# Mutational analysis of a nanobody designed against a hemerythrin-like protein

The target was a hemerythrin-like domain-containing protein from Fibrobacter sp.

Target sequence: MDDVAHYQLGIDEMDVQHQYLFKLFDSLERGTTVSNSTAMKNVLAEIERFLNFHLHAEEYLMRIYEFPGFAVHQSDHENAVTKFLQFLDDFDAGRLNPAALRIFLTGWLMEHSRQSDSLYAVYIKKKREEVFNSAVS

Starting nanobody, numbered sequentially along the chain: EVQLVESGGGLVQAGESLRLSCAASGSLSNVIFEGWYRQPPGKQREGVAAIFPFDKKHYAESVKGRFAISKANAKNTVYLQMNSLRPEDTAVYYCKVLTPSGAYWGQGTQVTVSS

All structures and effects on binding were computed predictions, presumably reasonable but never measured.

## Variant 1

Against the starting design, alanine 103 to valine likely tied on predicted binding. In CDR3, Ala103 had only grazed target Ser137, whereas the larger valine packed against it. Binder Phe33 also gained contact with target Phe132, and binder Lys96 a hydrogen bond to the backbone of target Val131. These additions brought no evident benefit, and the mutation was dropped.

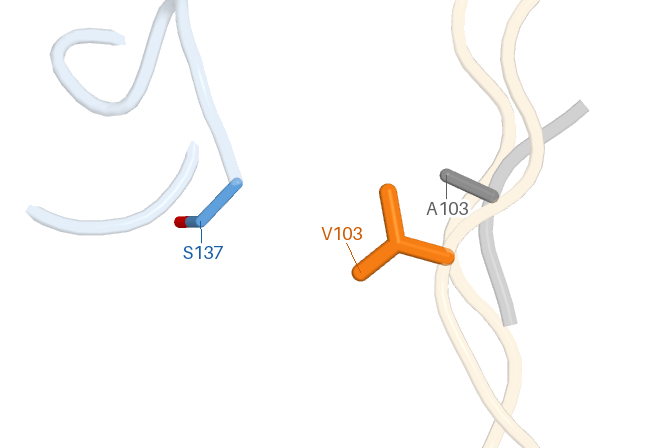
Alanine 103 (gray) to valine (orange), with target Ser137 in blue. Dashes in these pictures mark polar contacts in a single prediction; the text counts only contacts that most of the models share.

## Variant 2

When introduced into the nanobody, phenylalanine 54 to lysine was predicted to impair binding severely. Phe54, in CDR2, had rested against target Glu13, Met14, Ala57, Tyr60 and Leu61, a largely nonpolar helical surface. The variant could not be placed reliably and was discarded. Burying a charge there would probably be costly.

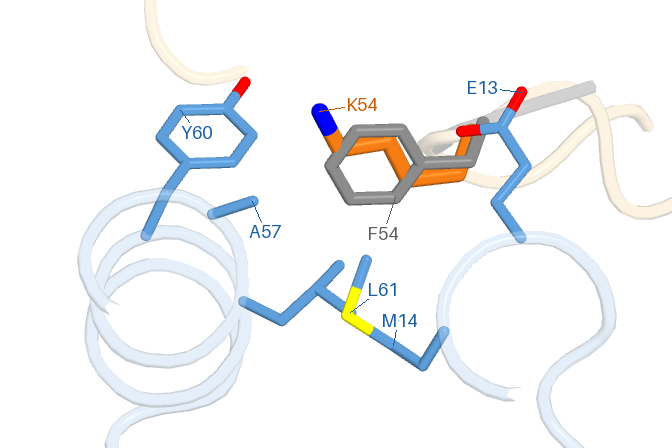
Phenylalanine 54 to lysine, with target Glu13, Met14, Ala57, Tyr60 and Leu61.

## Variant 3

In a word, the prediction for phenylalanine 54 to tryptophan with leucine 98 to phenylalanine was worse. Both mutations enlarged side chains already in contact, Phe54 with the patch around target Met14 and Leu98, in CDR3, with target Val131. Crowding was plausible, but the modelled arrangement was uncertain and the effects were inseparable. Neither mutation was kept.

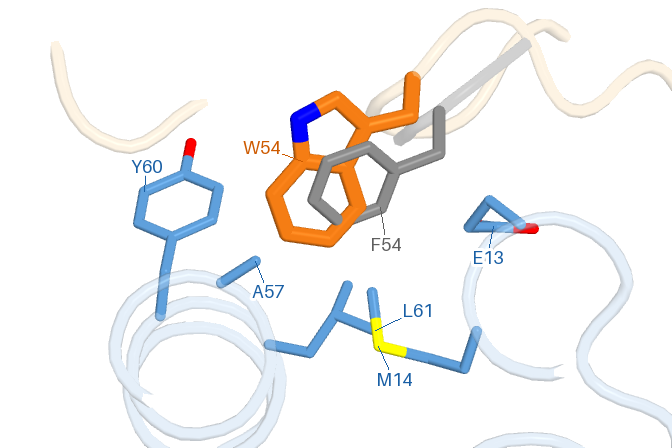
Phenylalanine 54 to tryptophan, with target Glu13, Met14, Ala57, Tyr60 and Leu61.

## Variant 4

With phenylalanine 52 to asparagine and phenylalanine 54 to tyrosine installed, the nanobody was expected to be a far inferior binder. Phe52, also in CDR2, had lain against target Arg128 and Val131. Both mutations added polarity where nonpolar rings had packed, a possible cause, although no dependable binding geometry emerged. Both phenylalanines stayed.

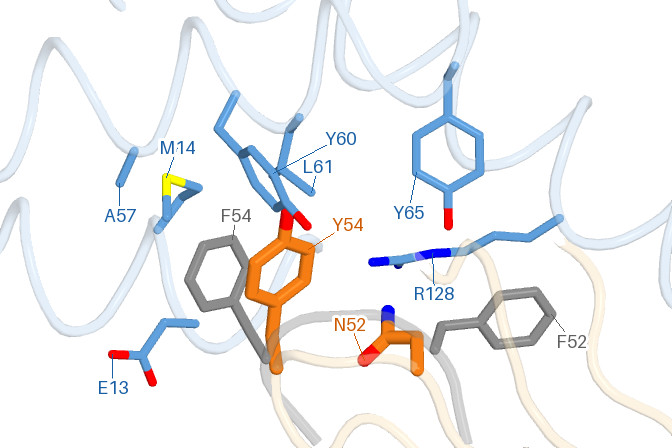
Phenylalanine 52 to asparagine and phenylalanine 54 to tyrosine, overlaid on the earlier pose, with target Glu13, Met14, Ala57, Tyr60, Leu61, Tyr65 and Arg128.

## Variant 5

With phenylalanine 54 to valine, the nanobody was predicted to bind less avidly, and its position on the target became uncertain. Valine is nonpolar but probably too short to span the target surface from Met14 to Leu61, suggesting that hydrophobicity alone was insufficient. The starting design remained the current lead.

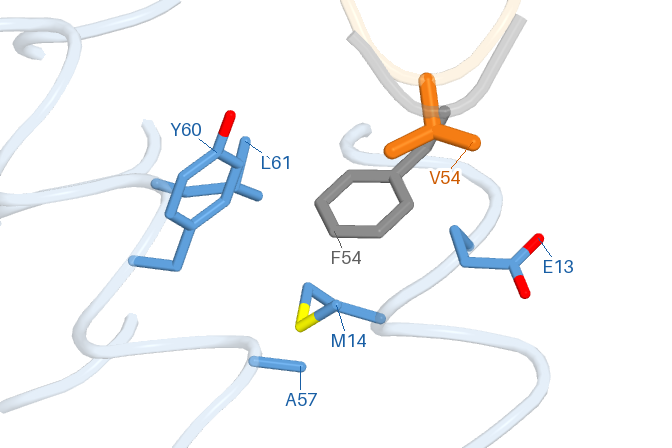
Phenylalanine 54 to valine, with target Glu13, Met14, Ala57, Tyr60 and Leu61.

## Variant 6

The predicted affinity conferred by histidine 58 to methionine exceeded that of the current lead. His58, in CDR2, had packed against target Phe132. Methionine preserved that contact and also reached Arg128 and Glu129 on the same target helix. Its flexible, nonpolar chain probably suited both the aromatic ring and the hydrocarbon portions of the charged side chains. This variant became the current lead.

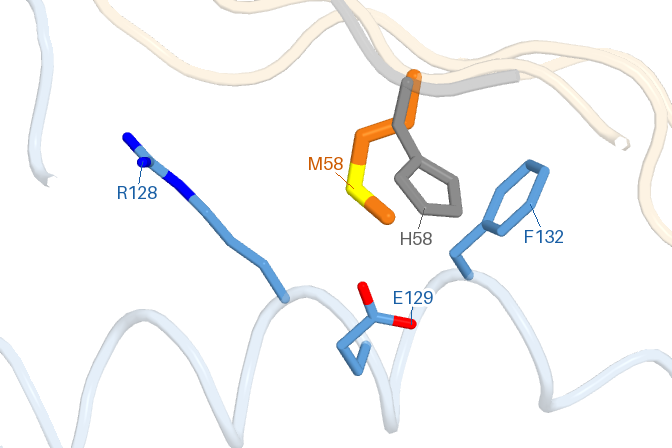
Histidine 58 to methionine, with target Arg128, Glu129 and Phe132.

## Variant 7

Against the current lead, phenylalanine 52 to isoleucine likely lost heavily on predicted binding. The phenyl ring had covered target Arg128 and Val131, and without it no convincing complex was obtained. A flat ring can lie along an arginine side chain in a way that branched isoleucine may not reproduce. Phe52 was retained.

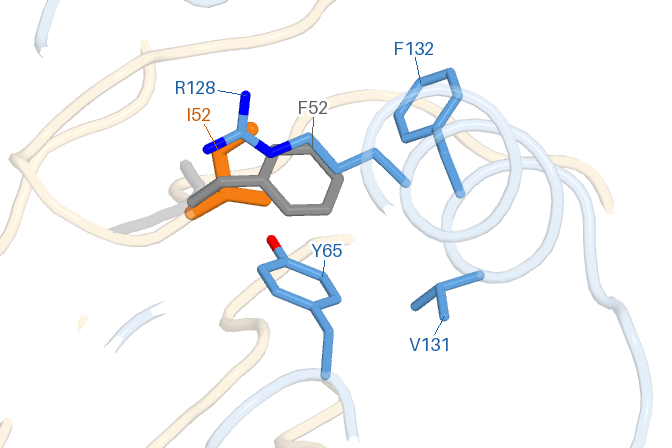
Phenylalanine 52 to isoleucine, with target Tyr65, Arg128, Val131 and Phe132.

## Variant 8

When introduced into CDR1, phenylalanine 33 to tyrosine impaired predicted binding. The new residue still packed against target Val131 and added a hydrogen bond to its backbone. That bond may not have repaid the cost of removing water from the hydroxyl group. The mutation was set aside.

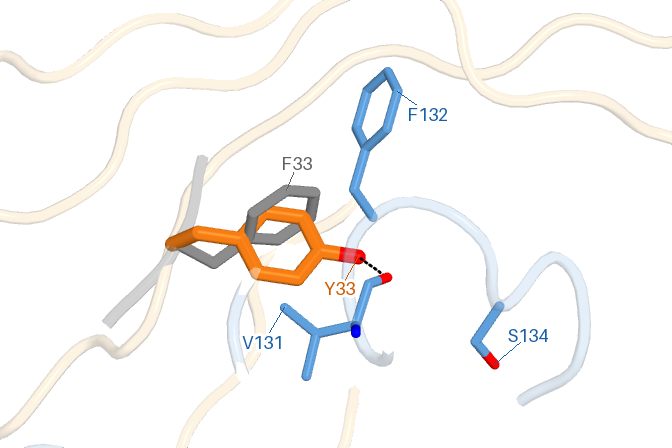
Phenylalanine 33 to tyrosine, with target Val131, Phe132 and Ser134.

## Variant 9

With asparagine 30 to aspartate installed, the nanobody was expected to be a superior binder. This CDR1 residue touched target Ile64 both before and after. The mutation added a negative charge with little change in shape, and the contacts did not explain the gain. Asp30 joined Met58 in the current lead.

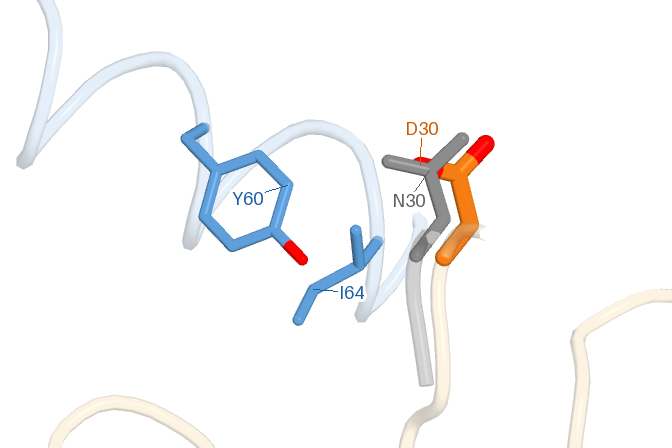
Asparagine 30 to aspartate, with target Tyr60 and Ile64.

## Variant 10

With lysine 56 to histidine and proline 100 to threonine, the nanobody was predicted to bind more avidly. Lys56, in CDR2, had formed a salt bridge with target Asp12 in the starting design, but in the current lead it only packed against target Arg128. Histidine kept that contact and, being mostly neutral, may have eased repulsion from the arginine. In CDR3, Thr100 settled against target Ile64, which proline had scarcely reached. Neither mutation could be credited alone, and both were carried forward.

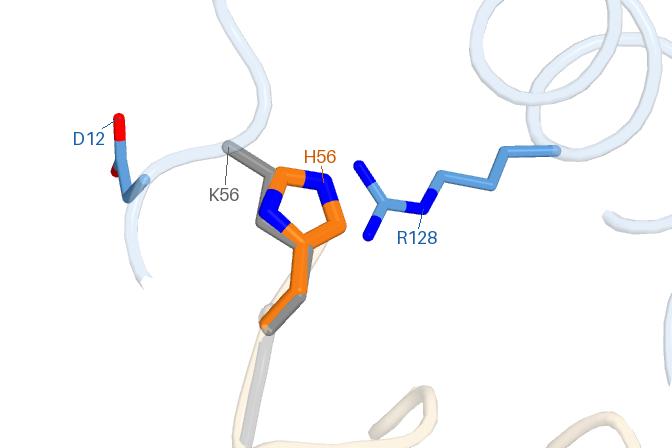
Lysine 56 to histidine, with target Asp12 and Arg128.

## Variant 11

The computed affinity conferred by serine 29 to phenylalanine roughly equaled that of the current lead. Neither residue at this CDR1 position engaged the target consistently, so the added ring apparently had nothing to bury against. Ser29 was kept.

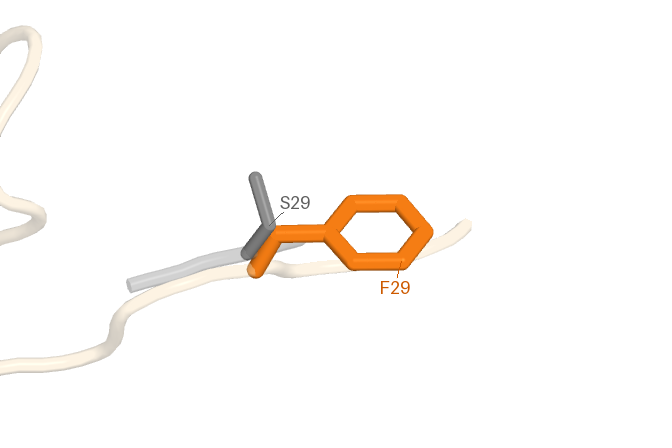
Serine 29 to phenylalanine, with no target residue close enough to show.

## Variant 12

Against the current lead, histidine 56 to tryptophan likely lost by a wide margin on predicted binding. Tryptophan still met target Arg128, and binder Ile32 gained a backbone hydrogen bond to target Tyr65. However, binder Asp30 lost its contact with target Ile64, and binder Phe52 lost one it had by then formed with Tyr65. The bulky indole may have shifted the nanobody enough to loosen packing elsewhere. His56 stayed.

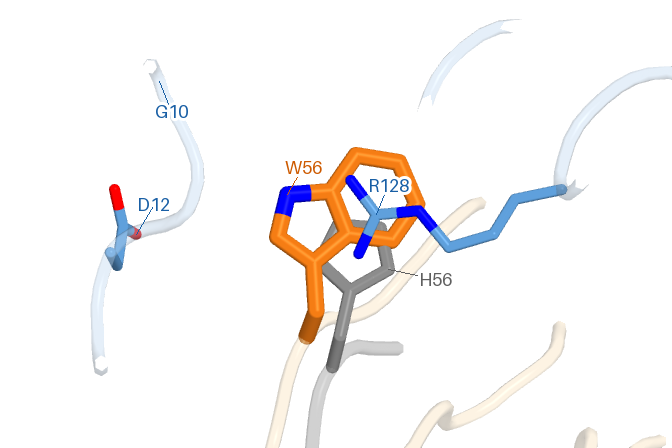
Histidine 56 to tryptophan, with target Gly10, Asp12 and Arg128.

## Variant 13

When introduced into CDR1, glutamate 34 to threonine had no appreciable effect on predicted binding. Neither side chain made a persistent contact with the target, which may explain why removing the charge mattered little. The current lead was unchanged.

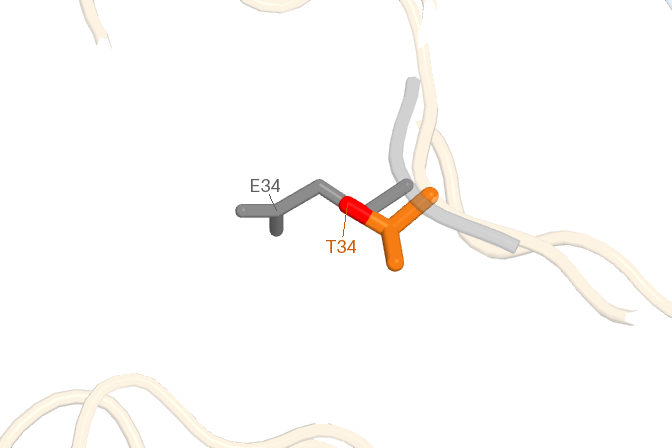
Glutamate 34 to threonine, with no target residue near enough to draw.

## Variant 14

Summed up briefly, the prediction for alanine 50 to tryptophan with phenylalanine 54 to tyrosine was much worse. Ala50, in CDR2, had sat against target Phe132. The nanobody now adopted a different orientation, with Trp50 on target Asp12, Glu13 and Val16, while Tyr54 left the patch around target Met14 for target Arg49. The original arrangement may have lacked room for the indole or disfavored the hydroxyl. Both mutations were rejected.

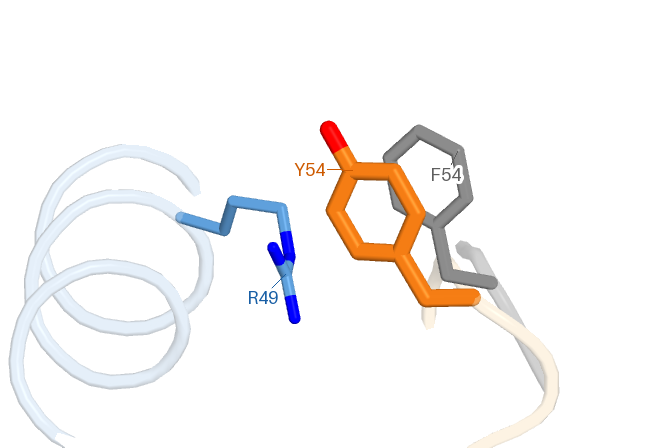
Phenylalanine 54 to tyrosine, with target Arg49 and the earlier binder overlaid on the new pose.

## Variant 15

With tyrosine 59 to asparagine and threonine 100 to isoleucine installed, the nanobody was expected to be a roughly equivalent binder. Position 59, in CDR2, only brushed target Phe132 in either form. Ile100 packed against target Ile64 as threonine had, suggesting that the hydroxyl was dispensable, and binder Phe54 regained contact with target Tyr60. Neither mutation was adopted.

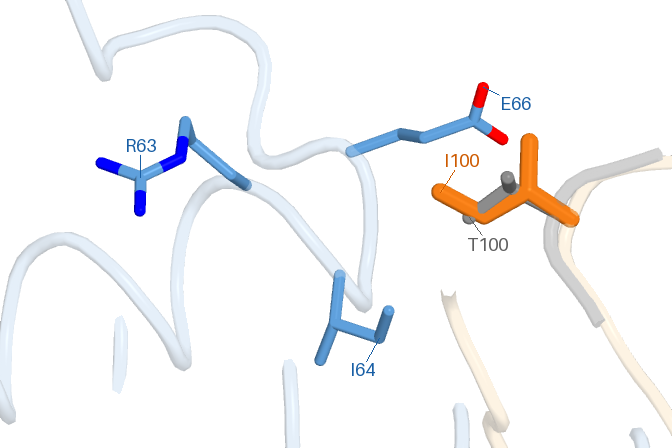
Threonine 100 to isoleucine, with target Arg63, Ile64 and Glu66.

## Variant 16

With valine 31 to isoleucine, the nanobody was predicted to bind much as before. This CDR1 residue remained at the fringe of target Tyr60 and Ile64, and the extra carbon produced no firm packing. Val31 was retained.

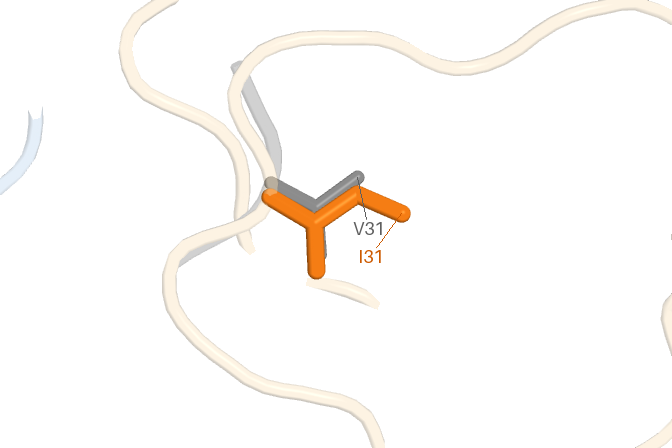
Valine 31 to isoleucine, with no target residue close enough to show.

## Variant 17

The predicted affinity conferred by phenylalanine 54 to tryptophan, now made alone, trailed far behind that of the current lead. Tryptophan maintained contact with target Glu13, Met14, Ala57 and Leu61 and also reached target Phe53, but binder Phe52 lost its packing against target Tyr65. The larger ring was probably accommodated at the expense of the neighboring fit. Phe54 stayed.

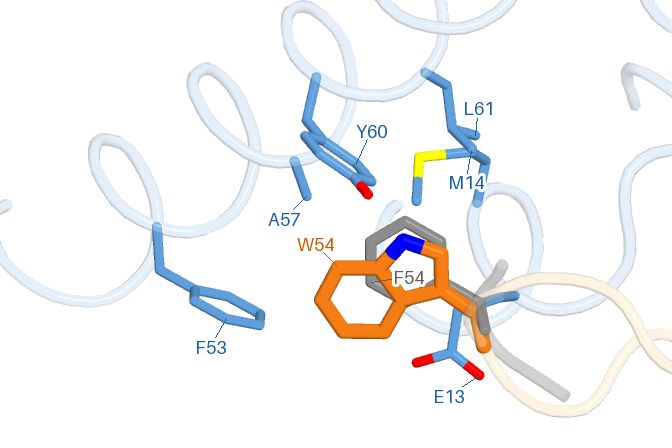
Phenylalanine 54 to tryptophan, with target Glu13, Met14, Phe53, Ala57, Tyr60 and Leu61.

## Variant 18

Against the current lead, phenylalanine 33 to valine likely tied on predicted binding. Valine preserved the contact with target Val131, and binder Pro53 picked up contact with target Tyr65. Together with the tyrosine result, this suggested that nonpolar character mattered more here than an aromatic ring. The mutation was not kept.

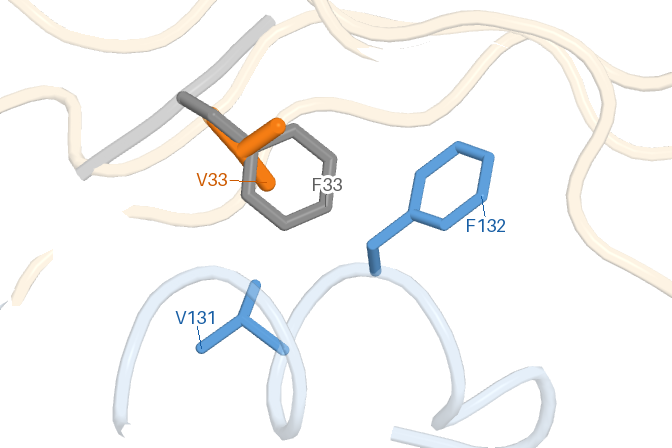
Phenylalanine 33 to valine, with target Val131 and Phe132.

## Final design and target preferences

The best design was variant 10, which was predicted to bind far better than the start and had a confidently modelled interface. It combined asparagine 30 to aspartate, lysine 56 to histidine, histidine 58 to methionine and proline 100 to threonine.

Final sequence: EVQLVESGGGLVQAGESLRLSCAASGSLSDVIFEGWYRQPPGKQREGVAAIFPFDHKMYAESVKGRFAISKANAKNTVYLQMNSLRPEDTAVYYCKVLTTSGAYWGQGTQVTVSS

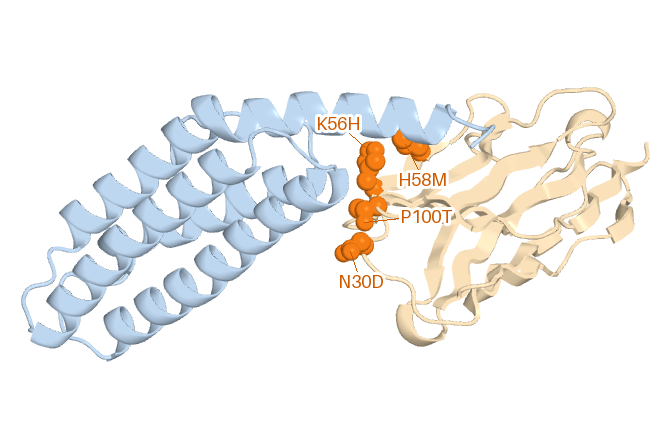
The final complex, with the target pale blue, the nanobody pale orange and the mutated side chains as orange spheres.

The predictions favored an interface anchored by CDR2, with phenylalanine at position 54 against target Glu13, Met14, Ala57 and Leu61, and another at 52 against target Tyr65, Arg128 and Val131. They preferred flexible methionine at 58, along target Arg128, Glu129 and Phe132, and aspartate at 30, beside target Ile64. Histidine at 56 and threonine at 100 were favored as a pair, although isoleucine also appeared acceptable at 100. Position 33 accepted either nonpolar phenylalanine or valine. Binder Tyr37 and Lys96 formed hydrogen bonds to the backbone near the target's C terminus, but their importance was untested.

The predictions argued against replacing either CDR2 phenylalanine, adding a hydroxyl at 33, placing tryptophan at 56, or pairing tryptophan at 50 with tyrosine at 54. Mutations at the peripheral positions 29, 31, 34 and 103 made little difference. Overall, the modelled target favored closely fitting, largely nonpolar side chains at the center of the interface over added bulk or polarity.